Tuning a minibinder against a bacterial DUF4276 family protein

The starting design was a 70-residue minibinder that laid two helices against a bacterial DUF4276 family protein. All structures and outcomes here came from computational prediction, and none from an assay.

Target: MTKKSFQELYTGFIFGEGKRDKNFLTALIDLEKFKYHTSKWTFNYSNSSGGSAETILEKCHKESSPYAYDLILCFIDLDKLKEDFPKTWGTKKIEFEKKYENIQIIWQIDNAEDEYKKVLGEIGGKHRLNQEAKKQVDKFINSDFWKRILTPIKNKEKNLDERKKG

Starting binder: EEEEDDDDEEERRRKRRRIAALLELLVKQVKETLSYIKKNPNKKEKKRAIKYLVRIISIFLYSLRKLLNQ

Modelled complex:
Amino acid sequence: MTKKSFQELYTGFIFGEGKRDKNFLTALIDLEKFKYHTSKWTFNYSNSSGGSAETILEKCHKESSPYAYDLILCFIDLDKLKEDFPKTWGTKKIEFEKKYENIQIIWQIDNAEDEYKKVLGEIGGKHRLNQEAKKQVDKFINSDFWKRILTPIKNKEKNLDERKKG
Amino acid sequence: EEEEDDDDEEERRRKRRRIAALLELLVKQVKETLSYIKKNPNKKEKKRAIKYLVRIISIFLYSLRKLLNQ
């Protein structure tokens, strides 16, 4: 008599530009109300120590490639791409998306701090804004920023669930 | 004496909770997967489950290593 099949966890890798970005994203995804961490998914987190969009993507690819993750999310500030390629950043954006097609790039508009301001408003300088974002991650659950993270997770989950039934 | 000391201690407590949660989840995954392997007569399903077990241990060890080295 066959036993009920067990449910394999889906695996994700989340990569940010810096340590503060990683810590914020970790806190947001680990929220008890979201519960993705403990039900169907497990996520690993890392970051680069800054760098260009290309450097961030190269490091994300290097760190993630040994582990066969189901989903790889890489967070990159759009303003950094605009600085590097002032006249051609639109074309470069598409080029990077095609070059790293196994990586889902989440473009922050125009940087992480701007995304935080959309939810929390203006709160002093950059340092204080980053501190408050970490303390108030629960306010991001209904934001467009969170929706951009959640959509690729849900889409991948649906595709993986369909393959297992096949 | 500094306010940063309180934030650091709170971060260390959160880190310890994350390590404990990861270990608990790893143990659960290992136990459930080994139970499935032991009870399933299908060779193809056993091979798939062993492959999953190796992969998930590897992924959990990555996260644990990162947290312990912070």

The binder's first helix rested L25 and Q29 on target L9, and T33 and Y36 on target F6. Its second helix ran from that loop across target strand residues T11, T42 and N44. Each trial applied several binder mutations to the incumbent, the best design so far.

Trial 1 combined Q29K, I56L and F60N. Q29 and F60 had packed on target L9, F60 also on T42, while I56 only grazed that area. The variant ranked far lower, with no reliable pose. Trading an aromatic ring for a small polar amide probably removed useful hydrophobic packing.

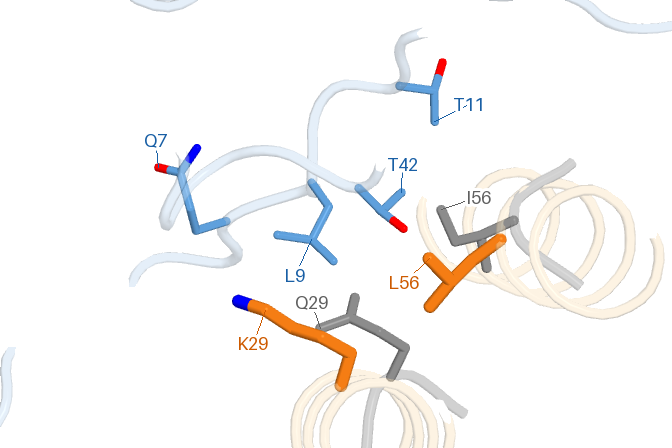
Q29K and I56L near target Q7, L9, T11 and T42, with old side chains gray, new ones orange and target residues blue. Only one of the repeated predictions is pictured each time, with dashes for its possible hydrogen bonds; some don't hold up in repeat predictions, and the text doesn't count them.

Trial 2 made A20K, R55K and Q70N. R55 had hydrogen-bonded to target T11, Q70 brushed target K22, and A20 had no steady partner. Predicted affinity was about the same. K55 packed on target T11 and A68, bonded to the A68 backbone and formed a salt bridge with D70, yet the set brought no net gain.

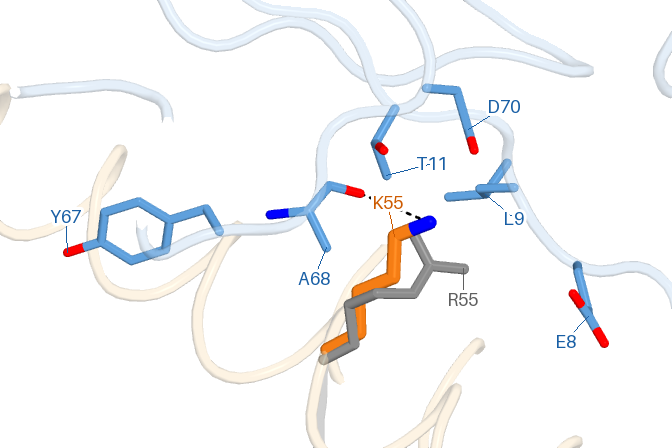
R55K beside target T11, A68 and D70.

In trial 3, Y36H, K39R and R65A replaced a ring lying on target F6, a free lysine and an arginine skimming target Y67. The set was predicted to be harmless, and the incumbent stayed. H36 still packed on F6, suggesting that a smaller ring could serve.

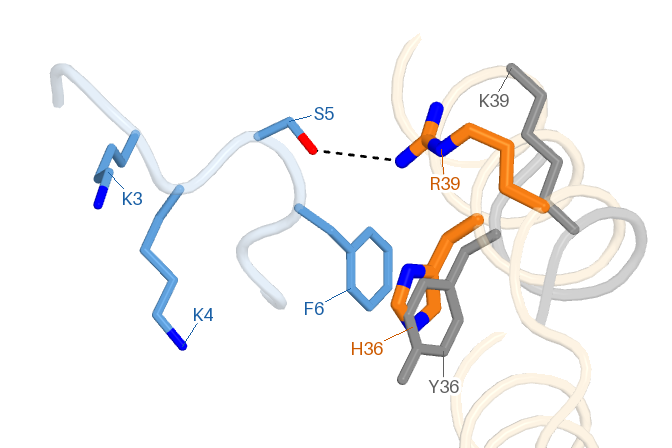
Y36H and K39R near target S5 and F6.

Trial 4 introduced L22M, R48M and F60H. L22 had no steady contact, R48 paired with target E8, and F60 covered target L9 and T42. This design came out behind in the prediction. H60 hydrogen-bonded to T42 but left L9, and M48 could not form the salt bridge. The more polar ring was plausibly a poor match for leucine.

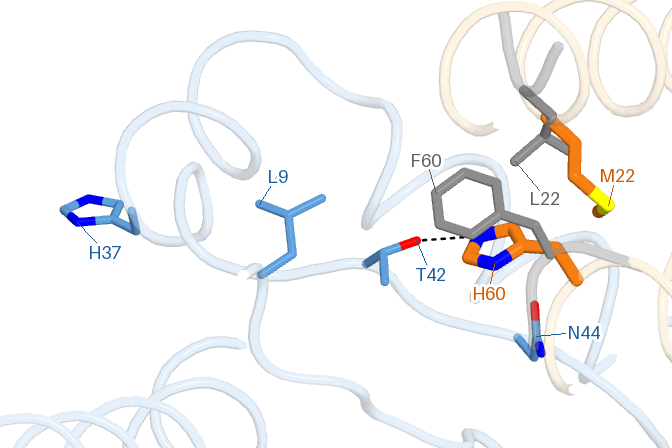
F60H and L22M near target L9, T42 and N44.

Trial 5 tried R55K, S63G and Q70N, where the old residues had bonded to target T11 and grazed target N44 and K22, respectively. It ranked higher and became the incumbent, carrying all three forward. K55 again reached target A68 and D70, its amine suiting the backbone carbonyl and the acid. Comparison with trial 2 suggested that S63G helped or that A20K had masked a gain; the contacts did not say which.

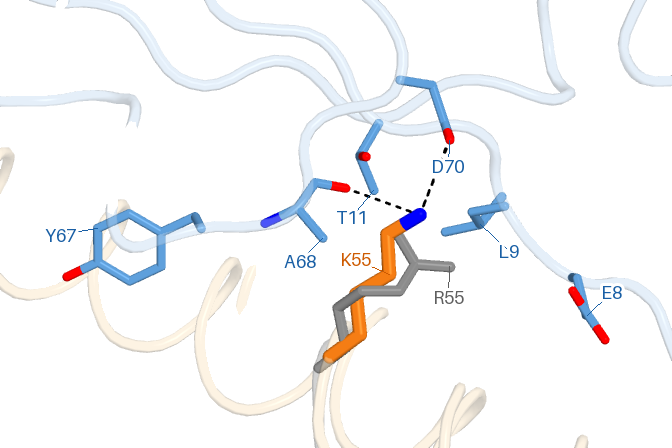
R55K among target T11, Y67, A68 and D70.

Trial 6 brought Y36S, A49T and I59R. Y36 had lain on target S5 and F6, and A49 on F6. I59 packed on target T11, Y67 and Y69, with its backbone bonded to N44. Predicted affinity was far lower, and no dependable pose emerged. A long, charged arginine probably fitted badly among the tyrosines, though losing the ring at 36 may also have mattered.

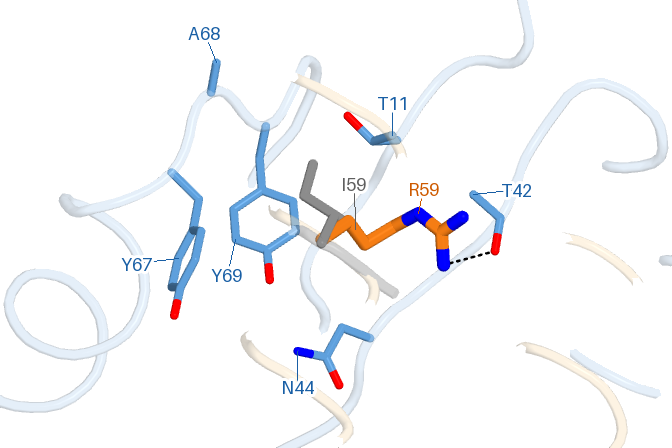
I59R near target T11, N44, Y67 and Y69.

Trial 7 made L25Y, K39R and K66E. L25 had packed on target L9 and K39 brushed target K3, while K66 bonded to target S46 and paired with E63. The result was far inferior by the score. Y25 kept L9, but E66 lost both partners, and the backbone bonds to target A68 and N44 disappeared. An acid near target E63 may have been repelled, or the bulkier Y25 may have disturbed the fit.

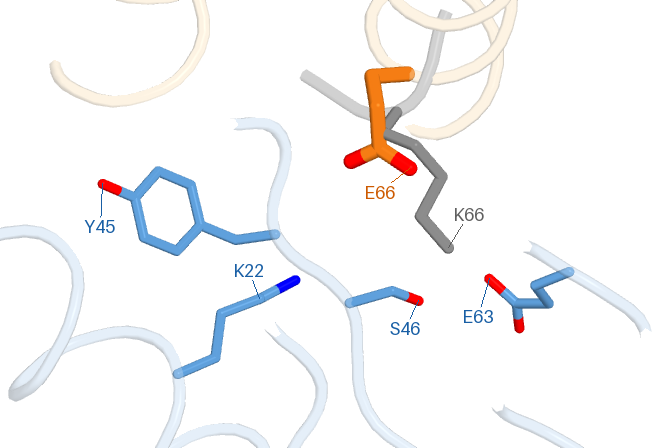
K66E near target Y45, S46 and E63.

In trial 8 came R18E, K28Q and Y36F. R18 had been grazing target T26, K28 was free, and Y36 touched target S5 and F6. The ranking hardly moved, so none was kept. E18 remained peripheral and F36 held F6, implying that the tyrosine hydroxyl was dispensable.

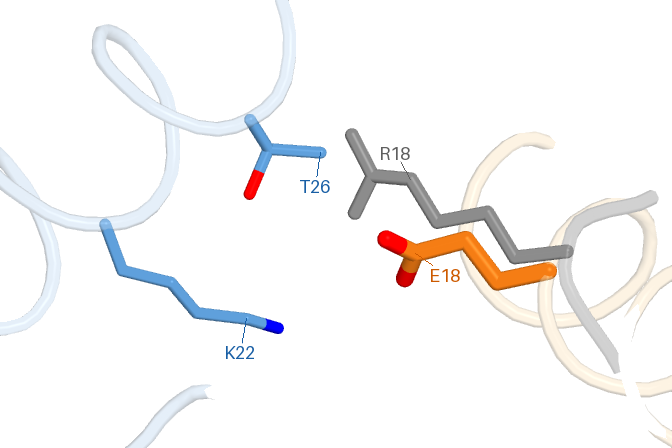
R18E near target K22 and T26.

Trial 9 joined L25M and Q29R, both at residues resting on target L9, with Y36F over target F6. It came out level with the incumbent in the prediction and was not adopted. Both new side chains retained L9, and R29 added bonds to the backbone of target Q7 and S39. Long aliphatic stretches apparently sufficed here, and the added bonds gave no net advantage.

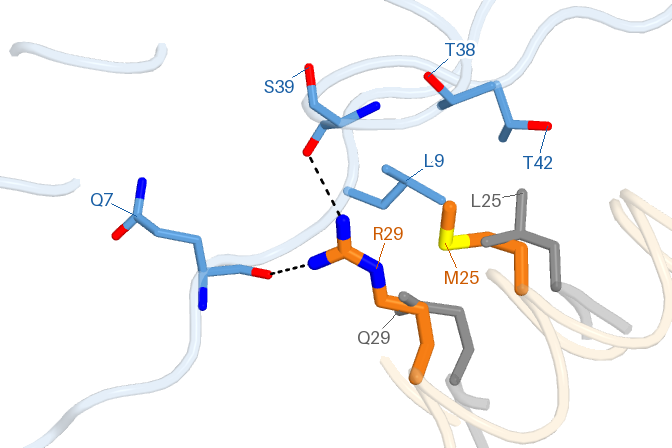
Q29R and L25M around target Q7, L9 and S39.

Trial 10 combined K39S, Y52L and I59F. K39 had skimmed target K3, Y52 packed on target F6 and E8 and bonded to the L9 backbone, and I59 sat against target T11, Y67 and Y69. The set was predicted to be very harmful. The pose shifted, F59 left Y67 for target T42 and F43, and L52 lacked the hydrogen bond. The larger ring may have levered the helix aside, since K55 also lost its hold on T11 and the A68 backbone.

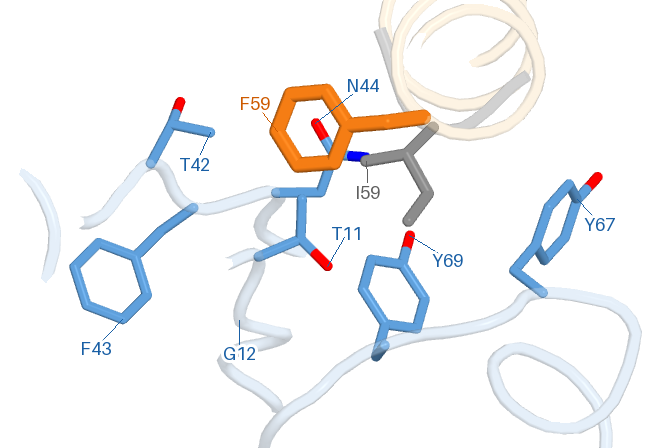
I59F among target T11, T42, F43, N44 and Y69.

Trial 11 used L22A, Y52F and I59T, changing a leucine that grazed target T42, the tyrosine bonded to target L9 and the isoleucine against the target's tyrosines. It ranked far lower. F52 still packed but had no hydroxyl for the L9 backbone, and T59 fell short of target Y67. Either loss could have loosened the helix.

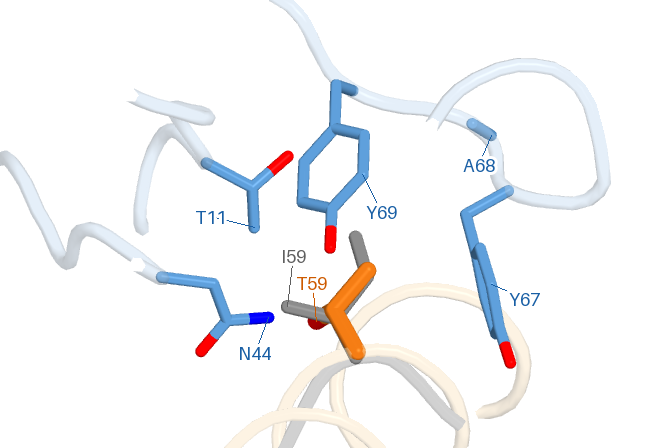
I59T near target T11, Y67 and Y69.

Trial 12 made E4D, F60I and K66L. E4 had no steady partner, F60 lay on target L9 and T42, and K66 engaged target S46 and E63. Predicted affinity fell sharply, and the binder could not be placed with confidence. Isoleucine perhaps lacked the ring's reach, although the loss of the lysine was also a suspect.

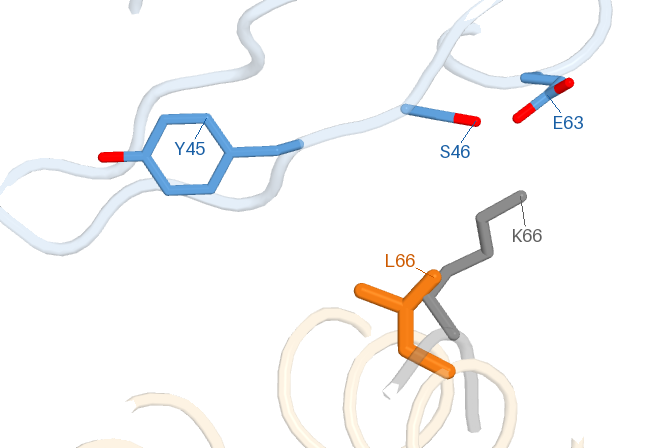
K66L near target Y45, S46 and E63.

Trial 13 introduced T33G, K55L and Y62F. T33 had touched target F6 and K55 held target A68 and D70, while Y62 packed on target F13, N44 and Y67 and bonded to E63. The variant came out far behind in the prediction, without a trustworthy pose. The new side chains at 55 and 62 could make no polar bonds, and glycine may have weakened the first helix.

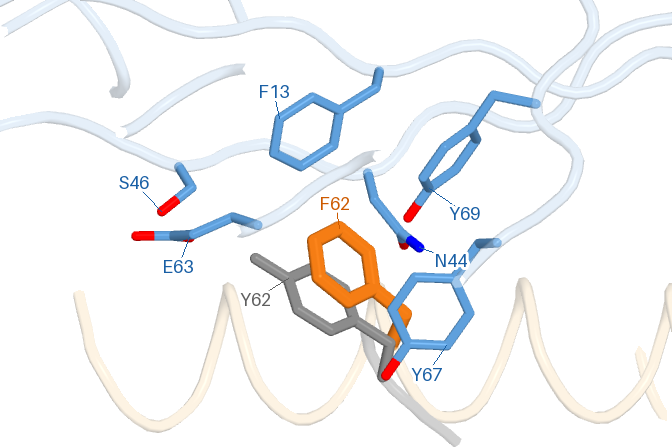
Y62F, with the variant laid onto the earlier pose, near target F13, N44, E63 and Y67.

In trial 14, Y52M, K55M and I59Y altered the residues bonded to target L9, paired with target D70 and packed on target Y67 and Y69. This was far inferior by the score, and its placement was uncertain. The methionines probably forfeited the polar anchors, while tyrosine may have crowded position 59.

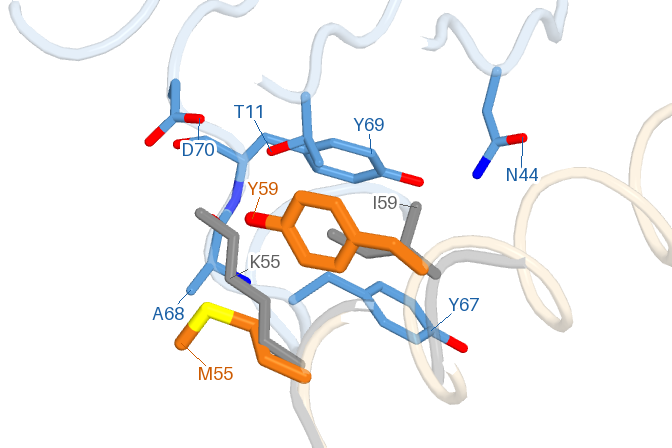
I59Y and K55M, with the variant laid onto the earlier pose, near target T11, Y67, Y69 and D70.

Trial 15 tried Y36W, R48Y and I59W, at the contacts with target F6, E8 and the tyrosine pair, respectively. The design ranked much lower. W36 and Y48 hydrogen-bonded to target S5 and E8, but W59 kept only target T11. Tryptophan seemed too large for the space isoleucine had filled.

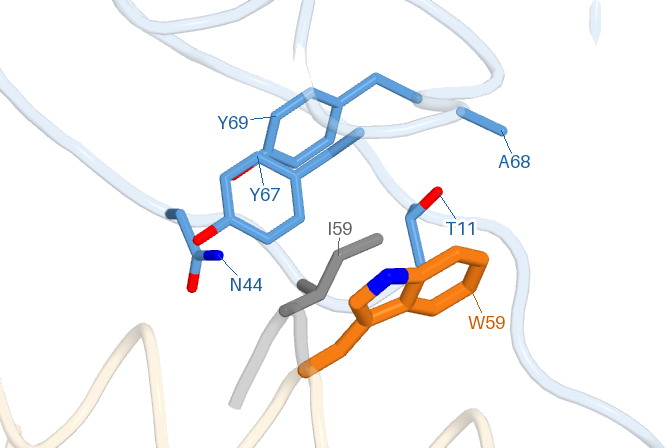
I59W near target T11, N44, Y67 and Y69.

Trial 16 combined K28R, R48H and I59D. K28 had been free, R48 paired with target E8, and I59 packed on target T11, Y67 and Y69. Together they were predicted to be strongly harmful. The binder took a different pose, with R28 bonding to the target strand and D59 touching only Y67. A carboxylate was probably costly to bury at the original site.

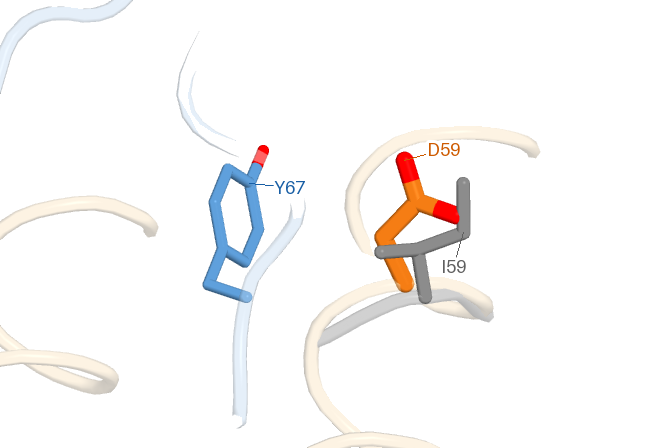
I59D beside target Y67, with the old binder laid onto the new pose.

Trial 17 made E1S, R48S and K66L. E1 had no steady contact, R48 formed a salt bridge with target E8, and K66 formed one with target E63 while bonding to S46. Predicted affinity was higher, and this became the incumbent. S1 and S48 made no steady contacts, and L66 simply packed on S46. The contacts did not explain the gain, but both salt bridges were evidently expendable, making F60I the likelier culprit in trial 12.

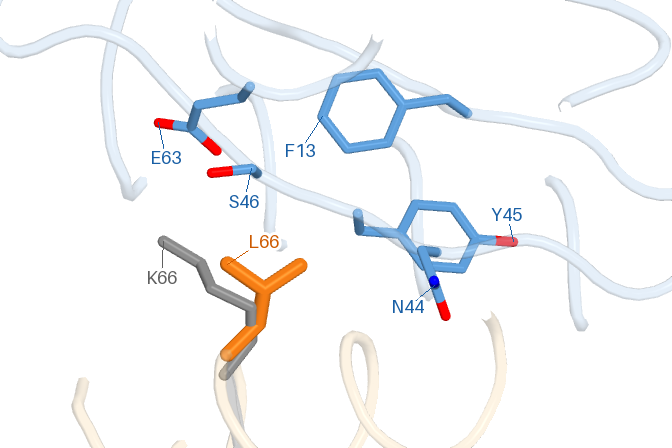
K66L near target Y45, S46 and E63.

That design was the overall best, carrying E1S, R48S, R55K, S63G, K66L and Q70N. It ranked far higher than the start, with a confidently predicted interface.

Final binder: SEEEDDDDEEERRRKRRRIAALLELLVKQVKETLSYIKKNPNKKEKKSAIKYLVKIISIFLYGLRLLLNN

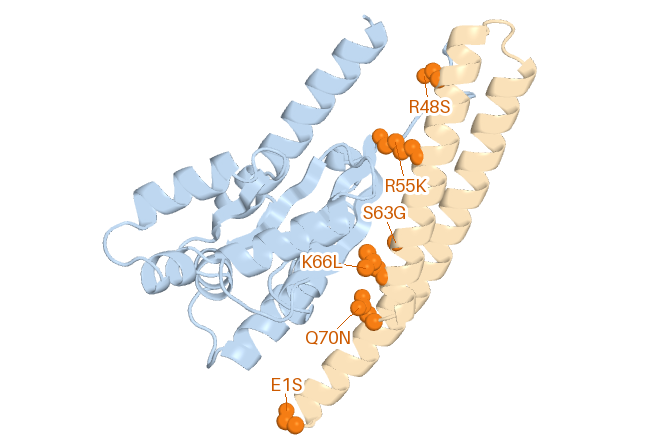
The final complex, with the target pale blue, the binder pale orange and the changed side chains as orange spheres.

Although no mutation was tested alone, the predictions favored a well-fitted core on the second helix. They preferred isoleucine at binder position 59, against target T11, Y67 and Y69, and phenylalanine at 60, over target L9 and T42. Around these they favored polar anchors: Y52 to the target L9 backbone, K55 to target A68 and D70 and, on thinner evidence, Y62 to target E63. The first helix was more permissive, accepting tyrosine, phenylalanine or histidine at 36 over target F6, and long side chains at 25 and 29 over target L9.

The predictions argued against bulky, polar or charged replacements at 59, against giving up the phenylalanine at 60, and tentatively against an acid at 66. They did not require salt bridges from 48 or 66, and extra hydrogen bonds at the edges never made up for a disturbed core.